# Tuning a minibinder against elongation factor Tu

The target is elongation factor Tu from Kutzneria.

Target sequence: MLDVDFVMTIQDVFSITGRGMVVVGNLQSGVLRAGETVGVWAGEELVATAPAWIEMVGKHVPGRICLLLQGVGKDVLAAGQTVRSPVPT

Starting binder: SMLSEEERERVEEEARRELGVDAPIDEEEFDEALALKAMRVVMEGRKATLEDFREAAREFLRKYQ

Backbone model:
Amino acid sequence: MLDVDFVMTIQDVFSITGRGMVVVGNLQSGVLRAGETVGVWAGEELVATAPAWIEMVGKHVPGRICLLLQGVGKDVLAAGQTVRSPVPT
Amino acid sequence: SMLSEEERERVEEEARRELGVDAPIDEEEFDEALALKAMRVVMEGRKATLEDFREAAREFLRKYQ
Repeated sequence: MLDVDFVMTIQDVFSITGRGMVVVGNLQSGVLRAGETVGVWAGEELVATAPAWIEMVGKHVPGRICLLLQGVGKDVLAAGQTVRSPVPT
Repeated sequence: SMLSEEERERVEEEARRELGVDAPIDEEEFDEALALKAMRVVMEGRKATLEDFREAAREFLRKYQ
């Protein structure tokens, strides 16, 4: 049982007033635990860290994932970025 | 991604007219309904279209009839 890093790529970003930012995209590897802190990366630059939850939106589609990111501004997030866990020290 | 502000206003106006809804609505809940529709469509592997948003608007406004 060796854990791989959680990695997803962002395809689209949604702002939901009162709840926060949601990112939708492709799961590359790993598993995310509820509320685990993730890092958001623009290339090699860490642009945000946040607690994250998987959102169950619509029908399950293999390889697709939707995350709610708590406390991240909409201007920080963009398609093409990656979300990873754990966050390096 | 999501609708422009102008498109959002048009979608709301069209749905209000079709359903006869003149009452004030909770705009944050309306925006959430549109966003949730777009997220469902994108999760299923296609891009949201204007008609997807029109459908979501009608669904939302039915509770105000």

Every structure and outcome here is a computer prediction, with nothing measured in a lab.

## Step 1: M43F

What does M43F, an aromatic mutation in the binder's second helix, do to the starting design?

Result: It is predicted to weaken binding. M43 rests against target V24, R64, I65 and C66. F43 keeps these partners, adding target V57 and a backbone hydrogen bond with R64, while binder E44 bonds to the backbone of target K59. These gains leave the loss unexplained, and the starting design remains the incumbent.

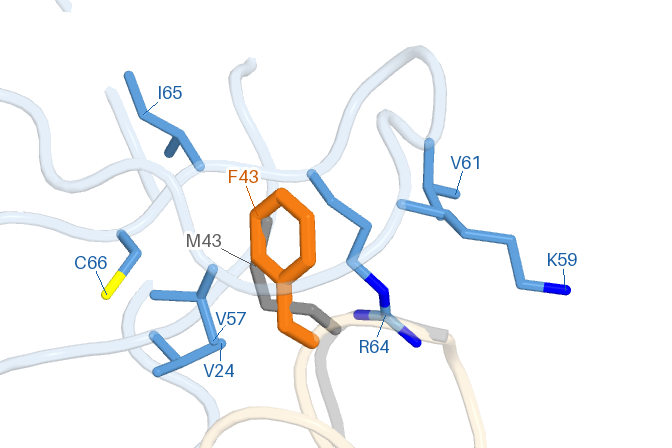
M43F, with the old side chain gray, the new one orange, and target residues including V24, R64 and C66 blue. Dashes in these pictures mark polar contacts in a single prediction; a bond that most other predictions lack is treated as absent in the text.

## Step 2: M43Q

How does M43Q, a polar amide of similar length, fare at the same site?

Result: Predicted binding weakens sharply. The binder has no reliable placement, so there are no new contacts to compare with methionine's.

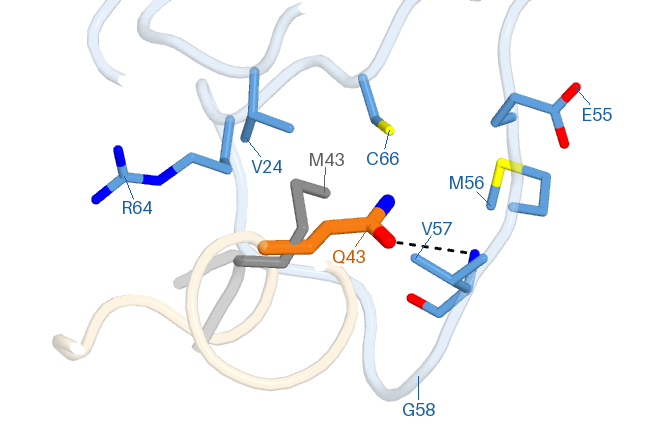
M43Q beside target V24, V57, R64 and C66.

## Step 3: M43R

What about a positive charge there, with M43R?

Result: This too is predicted to weaken binding greatly, and the pose is again uncertain. Arginine may be a poor match for hydrophobic V24 and positive R64 on the target. M43 stays.

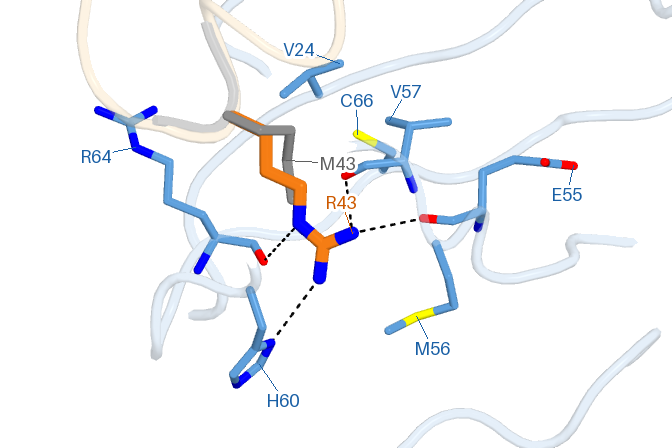
M43R with target V24, E55, R64 and C66.

## Step 4: E32D

What happens when E32D shortens an acidic side chain earlier in helix 2?

Result: The mutation is predicted to strengthen binding. E32 lies against target I16 and forms a salt bridge with R19. D32 instead meets target T17, hydrogen bonding to both its backbone and its side chain. The shorter reach seems to suit this loop, and D32 joins the incumbent.

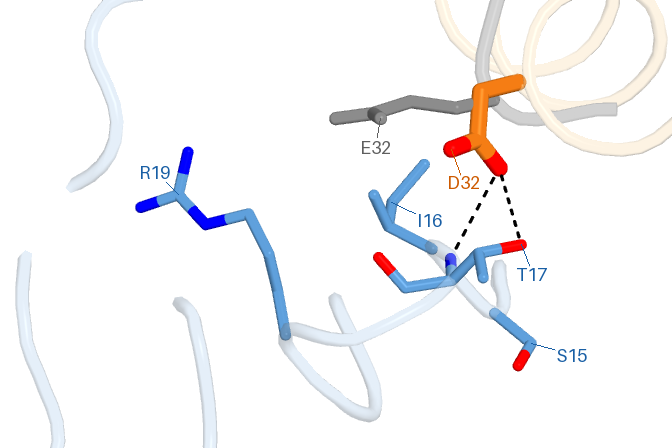
E32D near target I16, T17 and R19.

## Step 5: M2F

How does M2F, in the binder's N-terminal loop, compare with the incumbent?

Result: Much weaker binding is predicted. Both side chains touch target F14. Elsewhere, binder D32 gains contact with target I16, and binder M43 loses a backbone hydrogen bond that the incumbent makes with target R64. These small shifts hardly explain so large a drop.

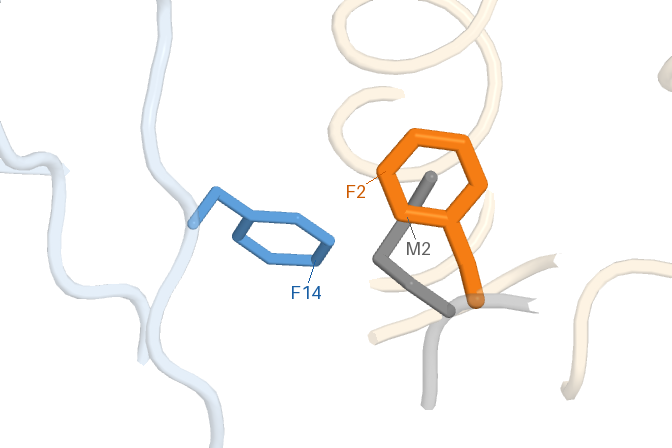
M2F beside target F14.

## Step 6: S1L

What does S1L do by making the binder's first residue hydrophobic?

Result: It is predicted to weaken binding. S1 hydrogen bonds to target D12, whereas L1 leans on D12 and F14. Binder M43's backbone bond with target R64 also goes. A hydroxyl is probably a better partner for aspartate than a hydrocarbon is.

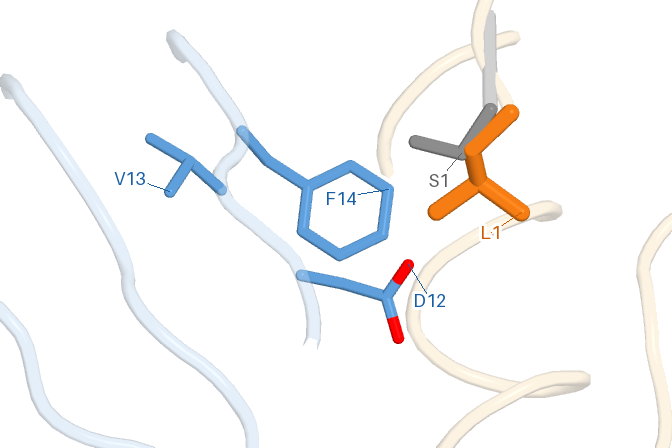
S1L with target D12, V13 and F14.

## Step 7: D32M

What if D32M exchanges the helix 2 acid for a flexible, nonpolar side chain?

Result: Predicted binding falls steeply, and no dependable pose emerges. Methionine cannot reproduce aspartate's hydrogen bonds to target T17, which is a likely cause. D32 stays.

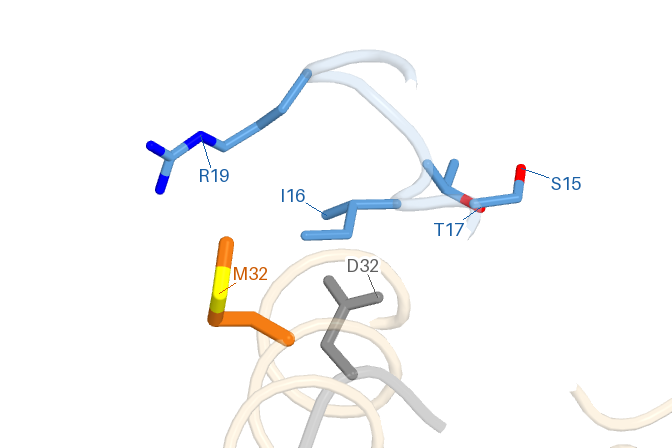
D32M near target I16, T17 and R19.

## Step 8: L36Y

One helical turn along, what is the effect of L36Y?

Result: Binding is predicted to strengthen. L36 only grazes target V57, while Y36 settles against target I16, which binder D32 now touches too. The broad ring plausibly covers this hydrophobic strand residue better. The incumbent now carries E32D+L36Y.

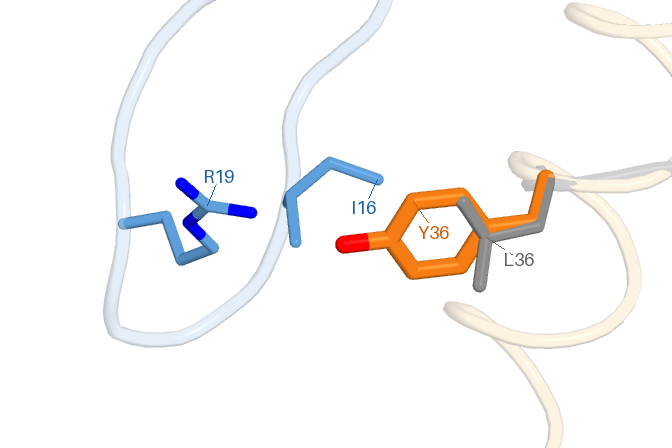
L36Y beside target I16 and R19.

## Step 9: Y36R+G45A

What follows from Y36R+G45A, which puts a charge in helix 2 and a methyl group in the loop after it?

Result: The pair is predicted to weaken binding greatly. The binder docks differently, with R36 lying against target Q11 and D12 instead of I16 and forming a salt bridge to D12. A45 loses glycine's faint contact with target R64. This step alone cannot separate the two effects.

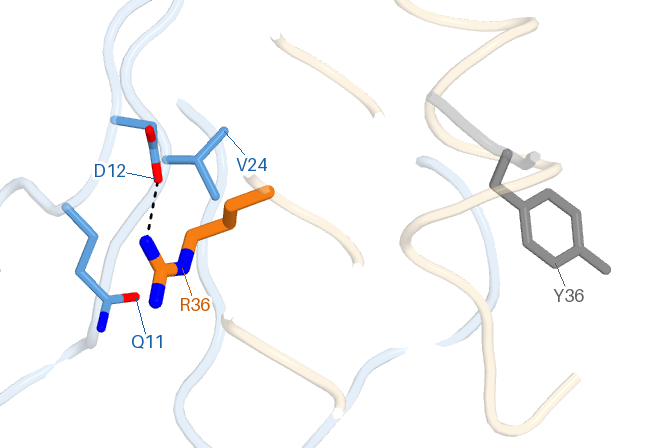
Y36R near target Q11, D12 and V24, with the old binder laid onto the new pose.

## Step 10: E12F+Y36N

How does the binder respond to E12F+Y36N, which adds a ring to helix 1 and removes one from helix 2?

Result: Weaker binding is predicted. Binder position 12 has no lasting target contact either way, and N36 merely brushes target I16. Binder V42 trades target Q11 for F14, binder E44 meets target K59, and binder M43 loses its backbone bond with target R64. Reduced cover of I16 may matter, though E12F could contribute.

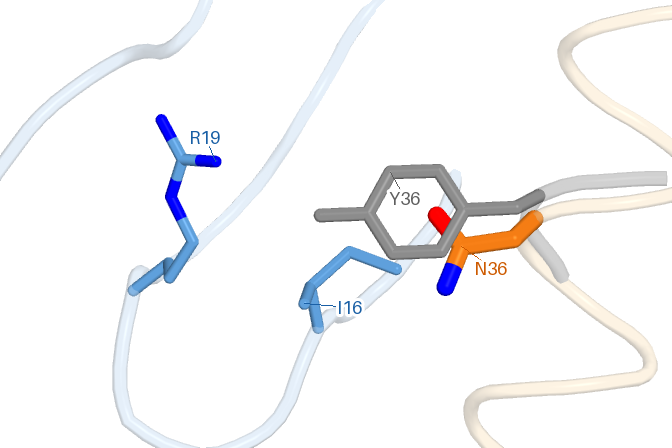
Y36N with target I16 and R19.

## Step 11: E44D

What does E44D do by shortening the acid at the end of helix 2?

Result: It is predicted to weaken binding. E44 skims target K59 and V61, while D44 presses against K59 and hydrogen bonds to its backbone. However, binder V42 loses target Q11, and binder M43 loses its backbone bond with target R64. The local gain may come at the neighbors' expense.

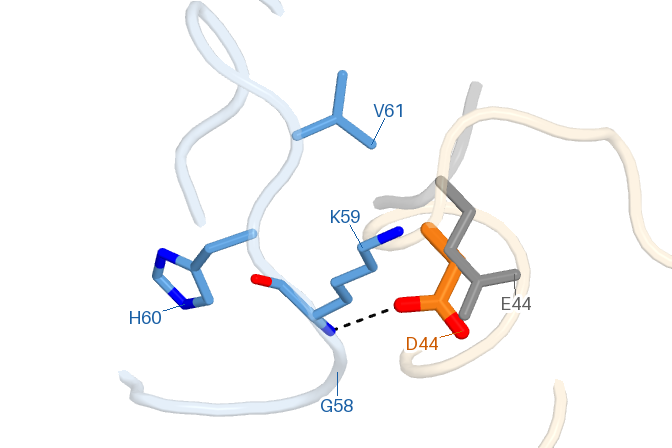
E44D beside target K59, H60 and V61.

## Step 12: M39F+R40A

What happens when M39F+R40A enlarges one helix 2 residue and trims the next?

Result: Predicted binding weakens severely, leaving no trustworthy pose. In the incumbent, M39 nestles among target F14, I16 and V22, and R40 lies along target V57 and G58. A rigid ring might crowd the first patch, or alanine might uncover the second, but neither mutation is tested alone.

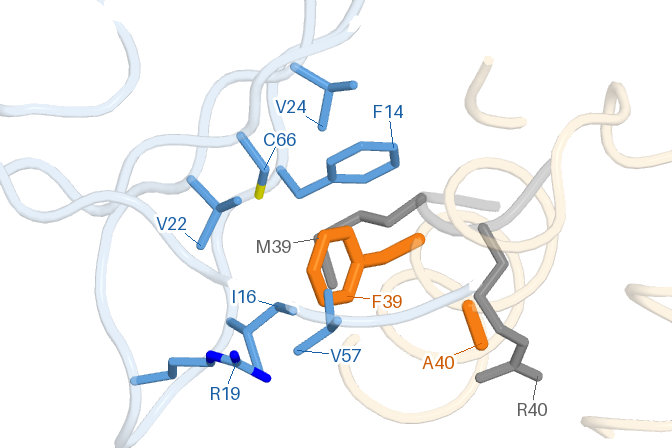
M39F+R40A among target F14, I16, V22 and V57.

## Step 13: V42T+M43N

How do two polar residues, V42T+M43N, fare late in helix 2?

Result: Predicted binding is about unchanged, and the incumbent stays. T42 keeps valine's contacts with target Q11 and V24 and its backbone bond with R64, and adds F14. N43 gives up packing against target V24, R64 and I65, but retains C66 and the R64 backbone bond, and hydrogen bonds to the backbone of K59. The new contacts may offset the lost ones.

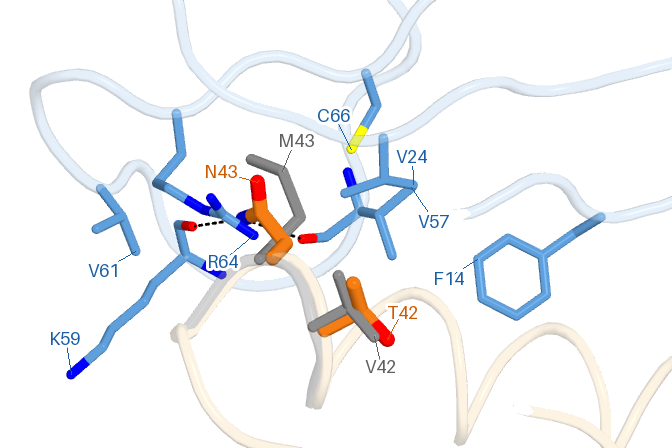
V42T+M43N with target F14, V24, K59, R64 and C66.

## Step 14: Y36R

What does Y36R do by itself?

Result: The mutation is predicted to weaken binding. R36 still touches target I16, while binder M43 gains target V57 and binder V42 loses target Q11. Arginine may suit I16 less well than a ring does, especially near positive target R19. The drop is smaller than in step 9, suggesting that G45A adds to the harm there.

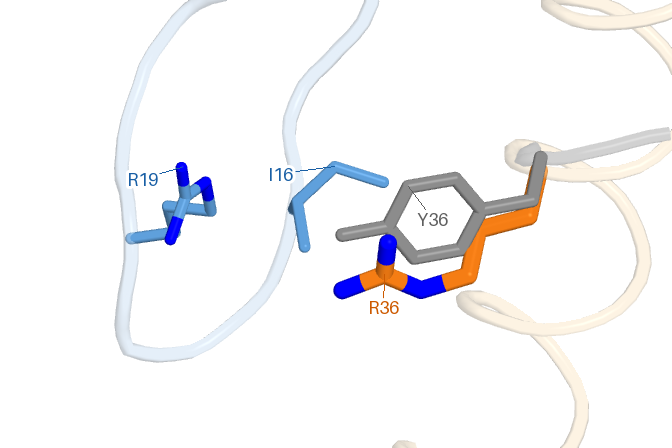
Y36R near target I16 and R19.

## Step 15: A35I

What if A35I adds hydrophobic bulk to helix 2?

Result: Binding is predicted to weaken. A35 lightly touches target F14, S15 and I16. I35 sits against F14, but binder D32 loses target I16 and binder V42 loses target Q11. The branched side chain may nudge the helix out of place.

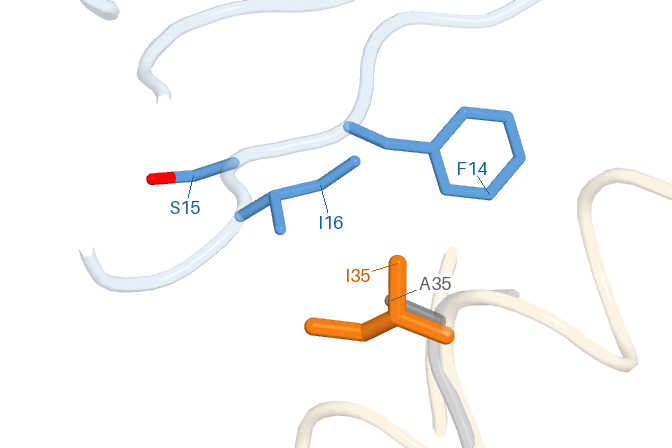
A35I beside target F14, S15 and I16.

## Step 16: K37Y+A38G

What comes of K37Y+A38G, which adds a ring and removes a methyl group in helix 2?

Result: Together they are predicted to strengthen binding, and both join the incumbent. Position 37 has no stable target contact before or after, and G38 only grazes target F14, where alanine rests against it. Elsewhere, binder S1 gains a backbone-to-backbone hydrogen bond with target V13, binder M2 reaches target M21, and binder A35 meets target F14, although binder M43's backbone bond with target R64 goes. Glycine may let the binder settle closer, but neither mutation can be credited alone.

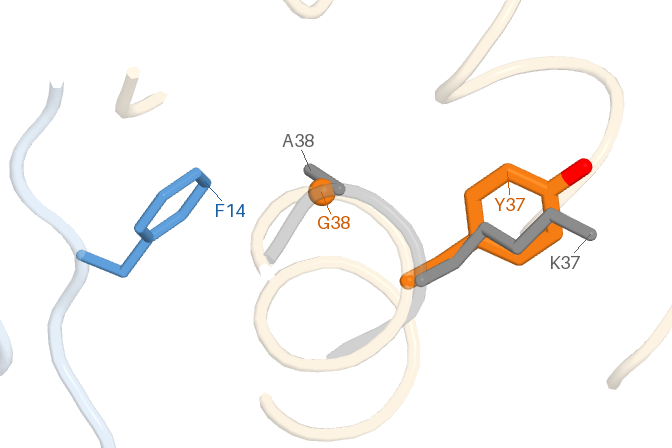
K37Y+A38G with target F14.

## What this target wants

The best design carries E32D+L36Y+K37Y+A38G. It has a confidently modelled interface and is predicted to bind far more strongly than the start.

Final binder: SMLSEEERERVEEEARRELGVDAPIDEEEFDDALAYYGMRVVMEGRKATLEDFREAAREFLRKYQ

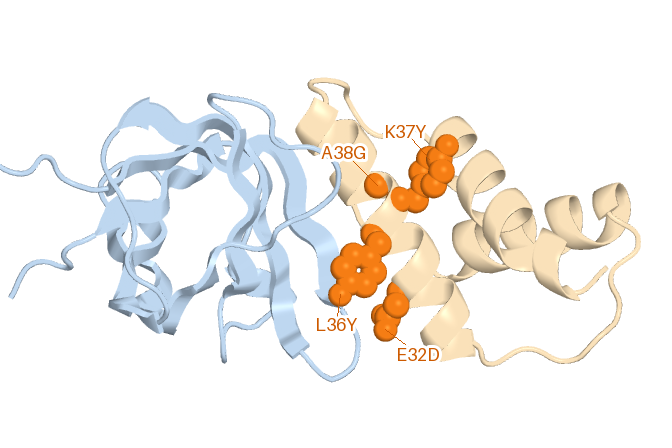
The final complex, with the target pale blue, the binder pale orange, and side chains that differ from the start as orange spheres.

The predictions favor a helix laid across the target's hydrophobic strand residues. Binder M39 is central, touching target F14, I16, V22, V24 and V57. Binder V42 and M43 cover target V24 and engage R64, while binder R40 lies along target V57 and G58. At binder position 43, methionine outperforms phenylalanine, glutamine and arginine, though asparagine paired with T42 does about as well.

Around target T17, the predictions favor a short hydrogen bond acceptor, aspartate, at binder position 32. They also prefer tyrosine at 36, which covers target I16 and, in the final model, hydrogen bonds to target R19. Near target F14 they favor small binder residues, A35 and G38 (the latter tested only with Y37), along with the original S1 and M2.

The predictions argue against extra bulk at binder positions 1, 2 and 35, against shortening E44, and against the pairs M39F+R40A and Y36R+G45A. Judge each mutation across the whole interface, since an added local contact often accompanies weaker predicted binding.